An arginine on a loop of the target, a DUF5642 domain-containing protein from Williamsia, was the most distinctive residue of this site, with acidic side chains from a 74-residue helical minibinder gathered around it. All structures and changes in binding described here came from computation, not from measurement.

Target sequence: MTAWRSIASLVVCLGALTACTDEGNSPMVTNDEAHKQIITRFQELADGLSWPGATLTVELPGLPNSEQTPNPAPCNGNDDDPDQPYRWQFAMWVLLPADTDAARARTTTADALTAAGWTVTTSGRGVIDGTGFDGYTVNVLANPDTVPVSISSPCFPKTQLDRAMQWPRTITGQP

Starting binder: SEFEKLLKEFDEAIKKHKGQDSSEAQEKLVDLVEYVKKNKTKEEAKKIAKELKKKAKNFANMKFLIETLKKKAQ

Predicted complex (target, then binder):
């Protein structure tokens, strides 16, 4: 067994990581994998939050027009290319317990993301940006009274896009 | 003006990230929204919210923050 074959395997892994910086060479996934992985990543986040029964939801009670919808977005940011790849983006609210400070809950969220395997950075204003799981990204916006979490997949071919995919309305953390 | 400066910074951030979610674009949007809530009339805030929704159409997280301009501007 030659060291060259082992080195080549490591180089391929590193090359895949660096390929995420090239708009045309992002790791490809499928529509179904993106859907499944985003839901799994949200479930792991909910499981890692520090209070019992922690819940992620698409809509905040008592706040009209808060509904988050799944967003199939063009990877190039431009709708003019009919063949461009797409990604799924999906956002959920961390449902805050009564009297919970949103900034503290956002810190707890960052800790849960880190524990789940995301590489996170936090800006001076408290916006969380993370990467992980071979090309997935997560963002947490720094709202004063809410904690929205967005997860985006790598790109997949437009021909695979299934706009009728069902997405959960709630995800509850498991002990 | 301060509004024009903040709007330009948001535009540059969303262009840099090709309209995708990023902490840079989100941070600029927060600054812009806070400025508008403090410094613009209700009617101005509603008009600004409509324009920001066009710019942020591909962002999953930003839509709600922009919507707060419309509710505040009641």
């Amino acid at each position: 067994m030659t060291a060259w074959r082992s080195i080549a395997s490591l180089v391929v892994c590193l090359g895949a990581l660096t390929a995420c910086t090239d708009e045309g060479n992002s790791p490809m996934v499928t529509n179904d994998e993106a859907h499944k992985q985003i839901i799994t990543r949200f479930q792991e986040l909910a499981d890692g939050l520090s209070w019992p029964g922690a819940t992620l939801t698409v809509e905040l009670p008592g706040l009209p027009n808060s509904e988050q919808t799944p967003n199939p977005a063009p990877c190039n940011g431009n709708d003019d290319d009919p063949d461009q790849p797409y990604r799924w983006q999906f956002a959920m609210w961390v449902l805050l317990p009564a009297d919970t400070d949103a900034a503290r809950a956002r810190t707890t969220t960052a800790d849960a993301l880190t524990a789940a395997g995301w590489t996170v950075t936090t800006s001076g204003r408290g916006v969380i940006d993370g990467t992980g799981f071979d090309g997935y990204t997560v963002n947490v916006l720094a709202n004063p009274d809410t904690v929205p979490v967005s997860i985006s997949s790598p790109c997949f071919p437009k021909t695979q896009l299934d706009r009728a995919m069902q997405w959960p309305r709630t995800i509850t953390g498991q002990p | 003006s301060e509004f024009e400066k903040l709007l330009k910074e948001f535009d540059e951030a969303i262009k840099k990230h090709k309209g995708q979610d990023s902490s840079e674009a989100q941070e600029k949007l927060v600054d812009l929204v806070e400025y508008v809530k403090k410094n613009k009339t209700k009617e101005e805030a509603k008009k600004i919210a409509k324009e920001l929704k066009k710019k942020a159409k591909n962002f999953a997280n930003m839509k709600f923050l922009i919507e707060t301009l419309k509710k505040k501007a009641q």

That arginine, Arg125, formed salt bridges with Asp31 and Glu34 on the binder's second helix. On the fourth helix, Phe64 lay against target Leu63, Ser66 and Trp93, while binder loops around positions 20 and 58 reached the target's strands. Each candidate was made from, and compared with, the best design so far, called the parent sequence.

The first candidate combined Gln26Asp and Glu34Asp and was computed to bind more weakly. In the parent, these second-helix residues touched target Asn139 and Leu141 and paired with Arg125, respectively. Aspartate is shorter than either and may have fallen short of those partners, but there was no reliable pose to check, and the mutations' effects could not be separated.

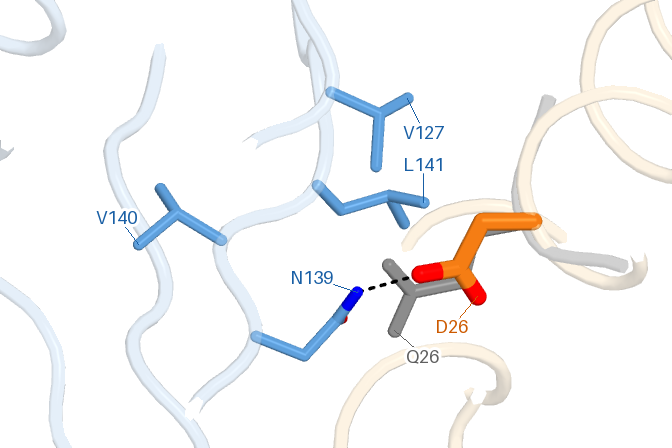
Gln26Asp near target Val127, Asn139 and Leu141, with the old side chain gray, the new one orange and target residues blue. Only one of the repeated predictions is pictured each time, with dashes for its possible hydrogen bonds; some don't hold up in repeat predictions, and the text doesn't count them.

Carrying Gln26Glu, the binder formed a far stronger predicted interaction than the parent. Glutamate kept the contact with target Leu141 and hydrogen-bonded to Asn139, which glutamine had only rested against. The two side chains have nearly the same shape, suggesting that a carboxylate at this reach suited the site. This became the parent sequence.

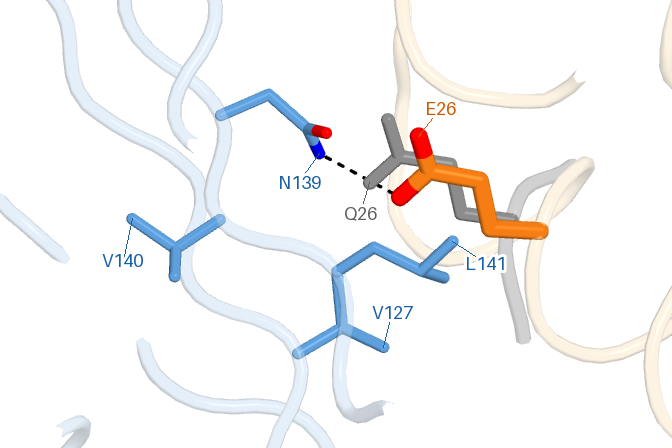
Gln26Glu beside target Val127, Asn139 and Leu141.

Ser22Asn with Phe59Pro was expected to lower affinity sharply. Both loop residues had been marginal, with Ser22 grazing target Asp129 and Asn139 and Phe59 grazing Gln89. The candidate could not be placed with confidence. Proline restricts the backbone and might have distorted its loop, though losing phenylalanine or changing Ser22 could also have been responsible.

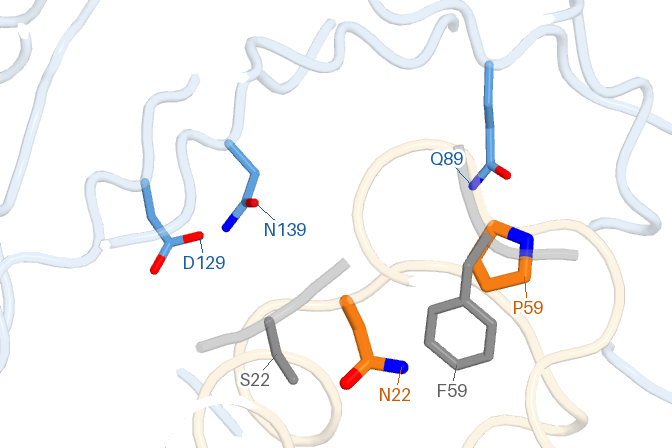
Phe59Pro and Ser22Asn with target Gln89, Asp129 and Asn139.

Predicted affinity after Phe59Met alone fell steeply. Methionine only brushed target Asn71 and Gln89, but elsewhere binder Gly19 and Ala60 lost their contacts with Gln89, and binder Glu27 lost its hydrogen bond to the Arg125 backbone. Phe59 may therefore have held the binder in shape while hardly touching the target itself.

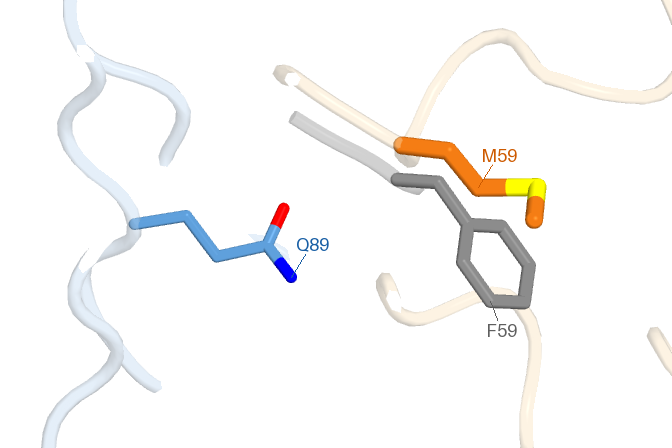
Phe59Met next to target Gln89.

For Leu65Tyr with Lys71Tyr, the computation gave tighter binding. On the fourth helix, Tyr65 lay against target Leu141 as leucine had. Near the binder's C-terminus, Tyr71 hydrogen-bonded to target Asn65, whereas the parent's lysine had no stable partner, and binder Glu67 also gained a bond to Asn65. Tyrosine offers both a packing surface and a hydroxyl, so either mutation could have helped. Both were carried forward.

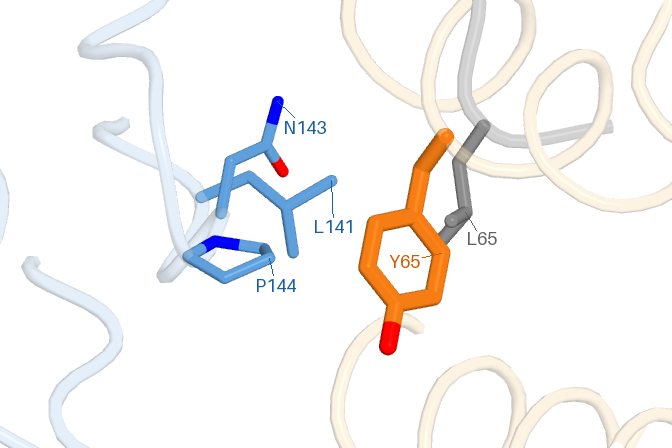
Leu65Tyr with target Leu141, Asn143 and Pro144.

With Gln20Arg, the modelled interaction roughly matched the parent's. This loop glutamine had touched target Arg87 and hydrogen-bonded to Thr137. Arginine reached on to Ser152 and bonded to the Ser153 backbone, but brought its positive charge close to Arg87. Repulsion plausibly cancelled the gains, and Gln20 stayed.

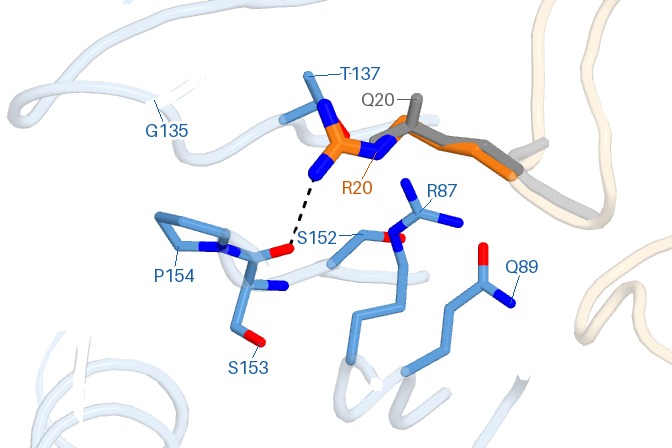
Gln20Arg among target Arg87, Thr137, Ser152 and Ser153.

Glu26Ile together with Asn58Ser was expected to reduce affinity greatly. Isoleucine still touched target Val127 and Leu141 and removed a like charge near Asp129, but could not hydrogen-bond to Asn139. In the binder's loop, serine lost asparagine's packing against target Ala73 and Pro74 and its backbone bond to Asn71. Either set of losses could have accounted for the drop.

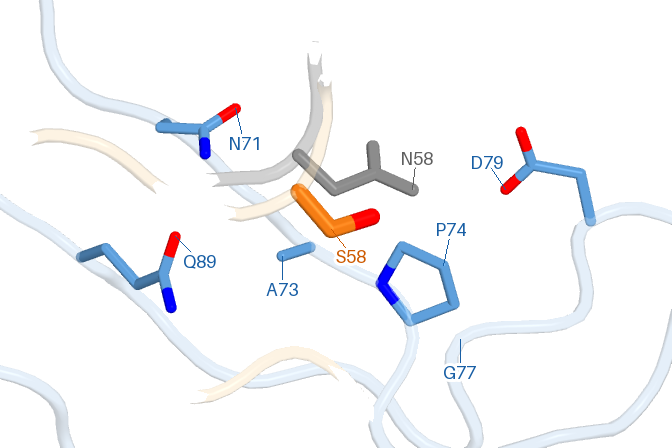
Asn58Ser near target Asn71, Ala73, Pro74 and Gln89.

Following Asp31His and Phe64Ile, computed affinity decreased a great deal. Histidine gave up the salt bridge and scarcely reached target Arg125. Isoleucine kept target Trp93 and met Gln68, but left Leu63 and Ser66. A charge pair and a packing patch had changed at once, so the cost could not be assigned to one.

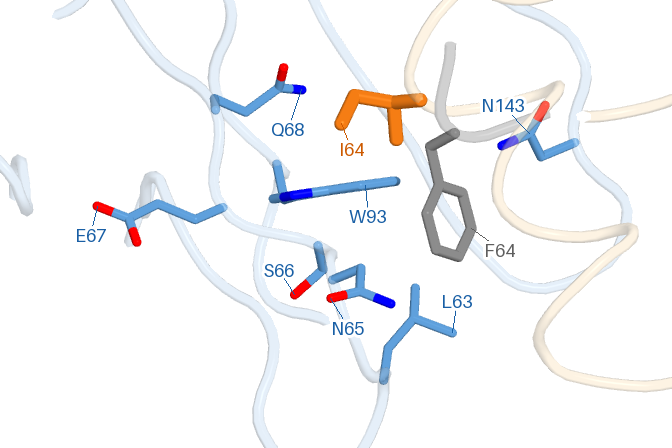
Phe64Ile with target Leu63, Ser66, Gln68 and Trp93.

Weaker binding was computed for Lys63Arg, on the fourth helix. Lysine had only skimmed target Asn71, whereas arginine hydrogen-bonded to the backbone of target Asn65 and Glu67. Meanwhile the binder's own Glu67 lost its hold on Asn65. That may have been a poor exchange, although other contacts were gained and the picture did not fully explain the result.

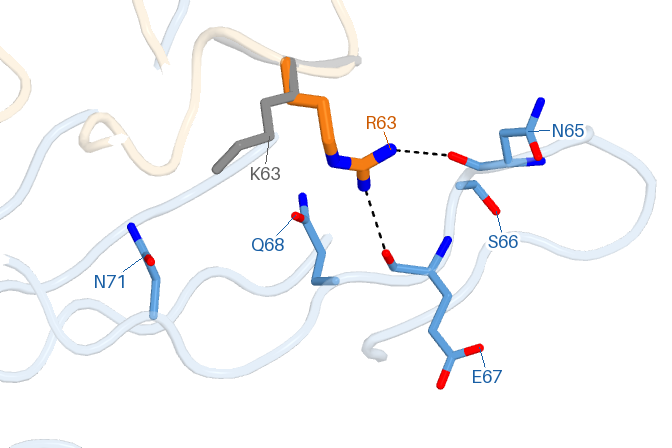
Lys63Arg beside target Asn65, Glu67 and Asn71.

Bearing Asp21Leu, the binder made a far weaker predicted interaction than the parent. The loop aspartate had rested on target Asn139 and hydrogen-bonded to Ser150. No trustworthy pose emerged for leucine, but a greasy side chain unable to accept that bond was probably a poor match for such polar neighbours.

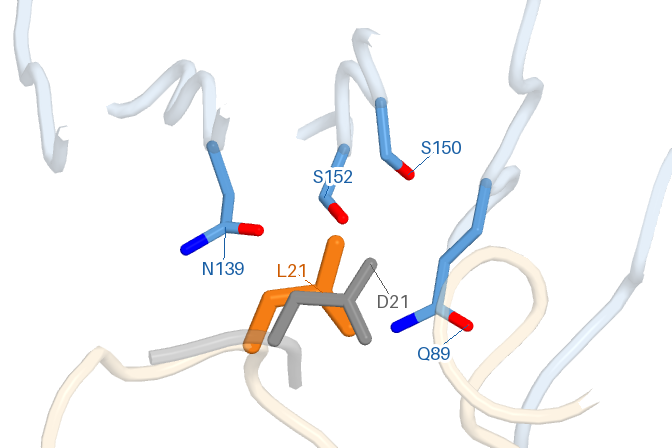
Asp21Leu with target Gln89, Asn139 and Ser150.

Val30Ile, on the second helix, was expected to raise affinity. Valine had touched target Arg125, and isoleucine kept that contact while also reaching Leu141. Its extra carbon seemed to fill a small hydrophobic gap without changing the side chain's character. Ile30 joined the parent sequence.

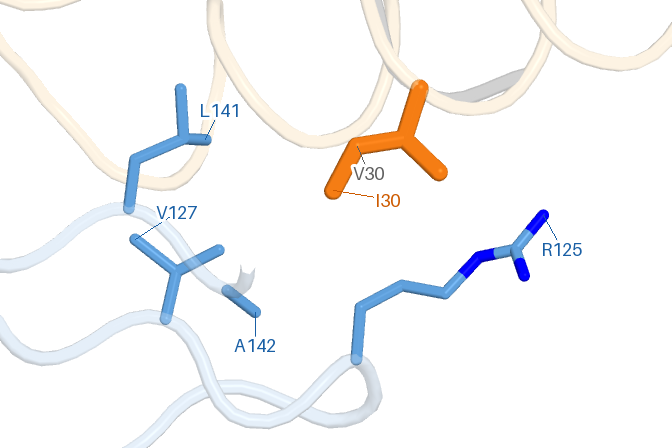
Val30Ile near target Arg125, Val127 and Leu141.

Modelled affinity after Gln20Ser and Phe64Ile dropped far below that of the new parent. The short serine lost the hydrogen bond to target Thr137 and most of the contact with Arg87, while isoleucine kept Ser66 and Trp93 but not Leu63. Phe64Ile had now appeared in two large losses, which made it suspect, though it was not isolated in either.

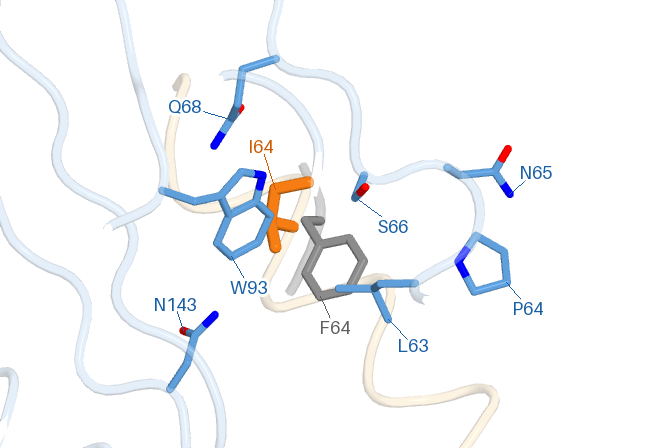
Phe64Ile beside target Leu63, Ser66 and Trp93.

Binding computed for Asn58Met with Glu67Ser was essentially unaltered. Methionine gave up hydrogen bonds to target Asn71 and Asp79 but lay along Pro74, Gly77 and Asp79 and kept the backbone bond to Gln89, so packing may have compensated. Binder Glu67 had only a glancing contact with target Asn65 to lose. Neither mutation was kept.

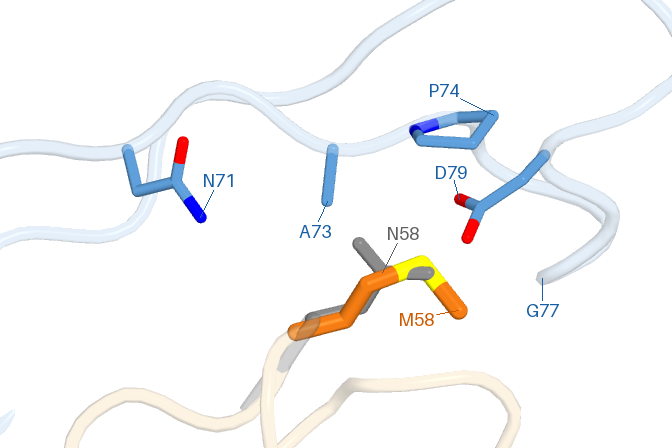
Asn58Met with target Pro74, Gly77 and Asp79.

Carrying Phe64Gln, the binder had a predicted interaction on a par with the parent's. Glutamine touched target Leu63, Ser66 and Trp93 just as the ring had. This suggested that spanning the patch mattered more than aromaticity, and that the shorter, beta-branched isoleucine had lacked the reach. The parent retained Phe64.

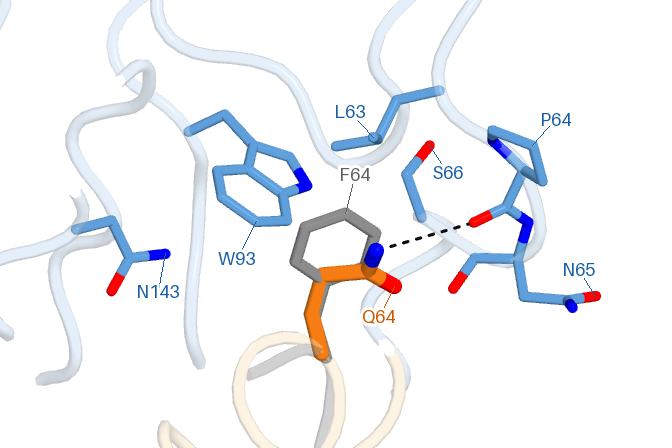
Phe64Gln against target Leu63, Ser66 and Trp93.

Tyr71Phe was expected to leave affinity about intact. Removing the hydroxyl removed the hydrogen bond to target Asn65 and left no lasting contact, so that bond was apparently worth little. This pointed indirectly to Tyr65, or to the replacement of Lys71 itself, as the source of the earlier gain. Tyr71 remained.

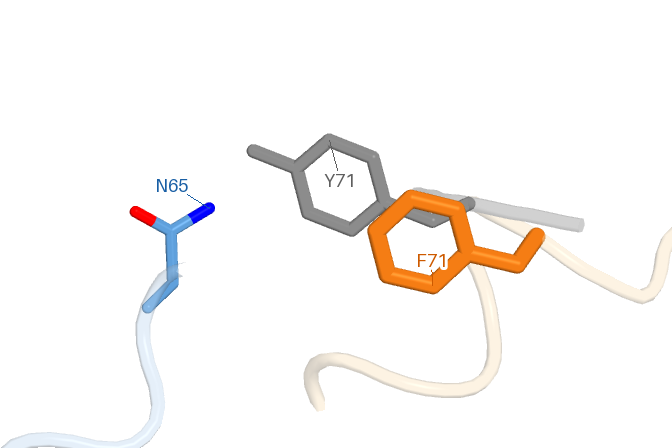
Tyr71Phe near target Asn65.

Predicted affinity was also maintained following Lys57Met. The loop lysine had formed a salt bridge with target Asp79, while methionine merely brushed Asn71. Salt bridges often repay little more than the cost of shedding water, which may have been the case here. The parent sequence was unchanged.

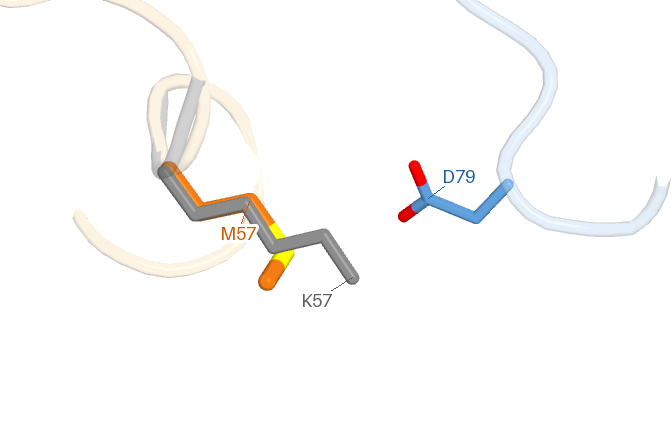
Lys57Met beside target Asp79.

For Ser22Asn with Glu26Tyr, much weaker binding was computed. Position 22 stayed at the fringe of target Asp129 and Asn139. Tyrosine covered Val127, Asn139 and Leu141 without glutamate's charge or its hydrogen bond, and binder Glu34 and Phe64 lost target Arg125 and Leu63, respectively. Position 26 looked the likelier cause, although Ser22Asn could not be cleared.

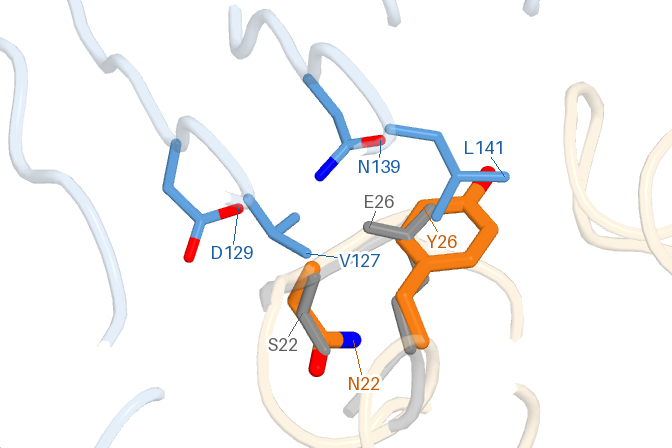
Glu26Tyr and Ser22Asn with target Val127, Asp129, Asn139 and Leu141.

With the reversion Glu26Gln, the modelled interaction was far weaker than the parent's. Glutamine this time kept the hydrogen bond to target Asn139, along with the Leu141 contact, so that bond alone could not explain glutamate's advantage. The contact with target Val127 disappeared, as did the salt bridge from binder Glu34 to Arg125. The charge probably mattered, though the contacts did not show exactly how.

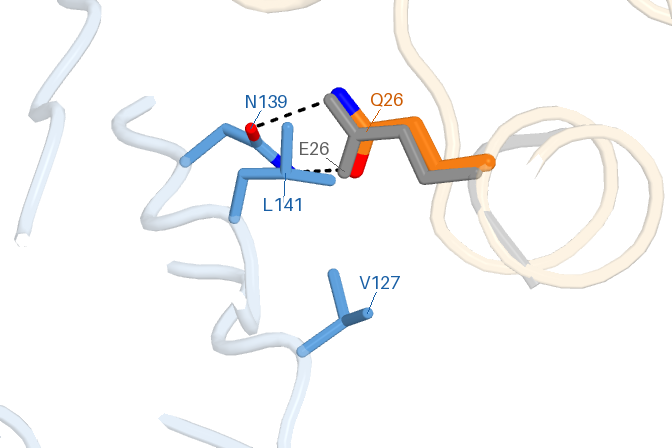
Glu26Gln near target Val127, Asn139 and Leu141.

The best design overall carried Gln26Glu, Val30Ile, Leu65Tyr and Lys71Tyr, and was predicted to bind far better than the starting binder.

Final sequence: SEFEKLLKEFDEAIKKHKGQDSSEAEEKLIDLVEYVKKNKTKEEAKKIAKELKKKAKNFANMKFYIETLKYKAQ

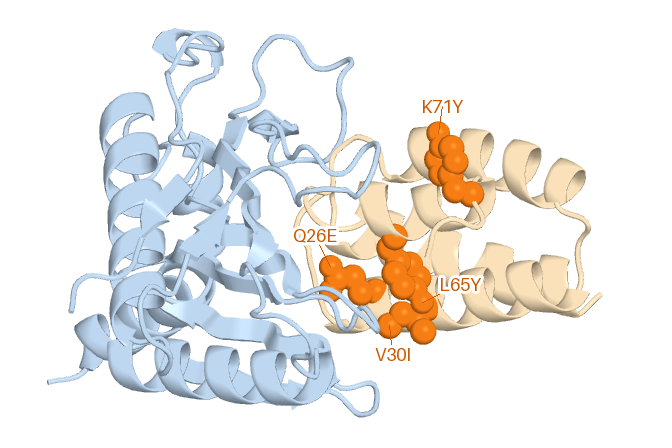
The whole final complex, with the target pale blue, the binder pale orange and side chains that differ from the start as orange spheres.

Against this target, the predictions most clearly favored glutamate at binder position 26, facing target Val127, Asn139 and Leu141. One helical turn along, they favored isoleucine at 30, touching both Arg125 and Leu141. The best design also kept Asp31 and Glu34 paired with that arginine, though these were only changed alongside other positions. In the binder's loops, the predictions favored aspartate at 21 for target Ser150, phenylalanine at 59 as a probable structural support and, less certainly, a long polar side chain at 20. On the fourth helix, position 64 appeared to need enough reach to span target Leu63, Ser66 and Trp93, which phenylalanine or glutamine supplied, and tyrosine at 65 was favored in combination with an aromatic residue at 71.

The salt bridge from binder position 57 and the hydrogen bond from 71 looked dispensable. The predictions argued against replacing Glu26, even with its amide, and against leucine at 21, methionine at 59 or arginine at 63. On the weaker evidence of paired mutations, they also argued against proline at 59, isoleucine at 64 and shrinking position 20 or 58 to serine.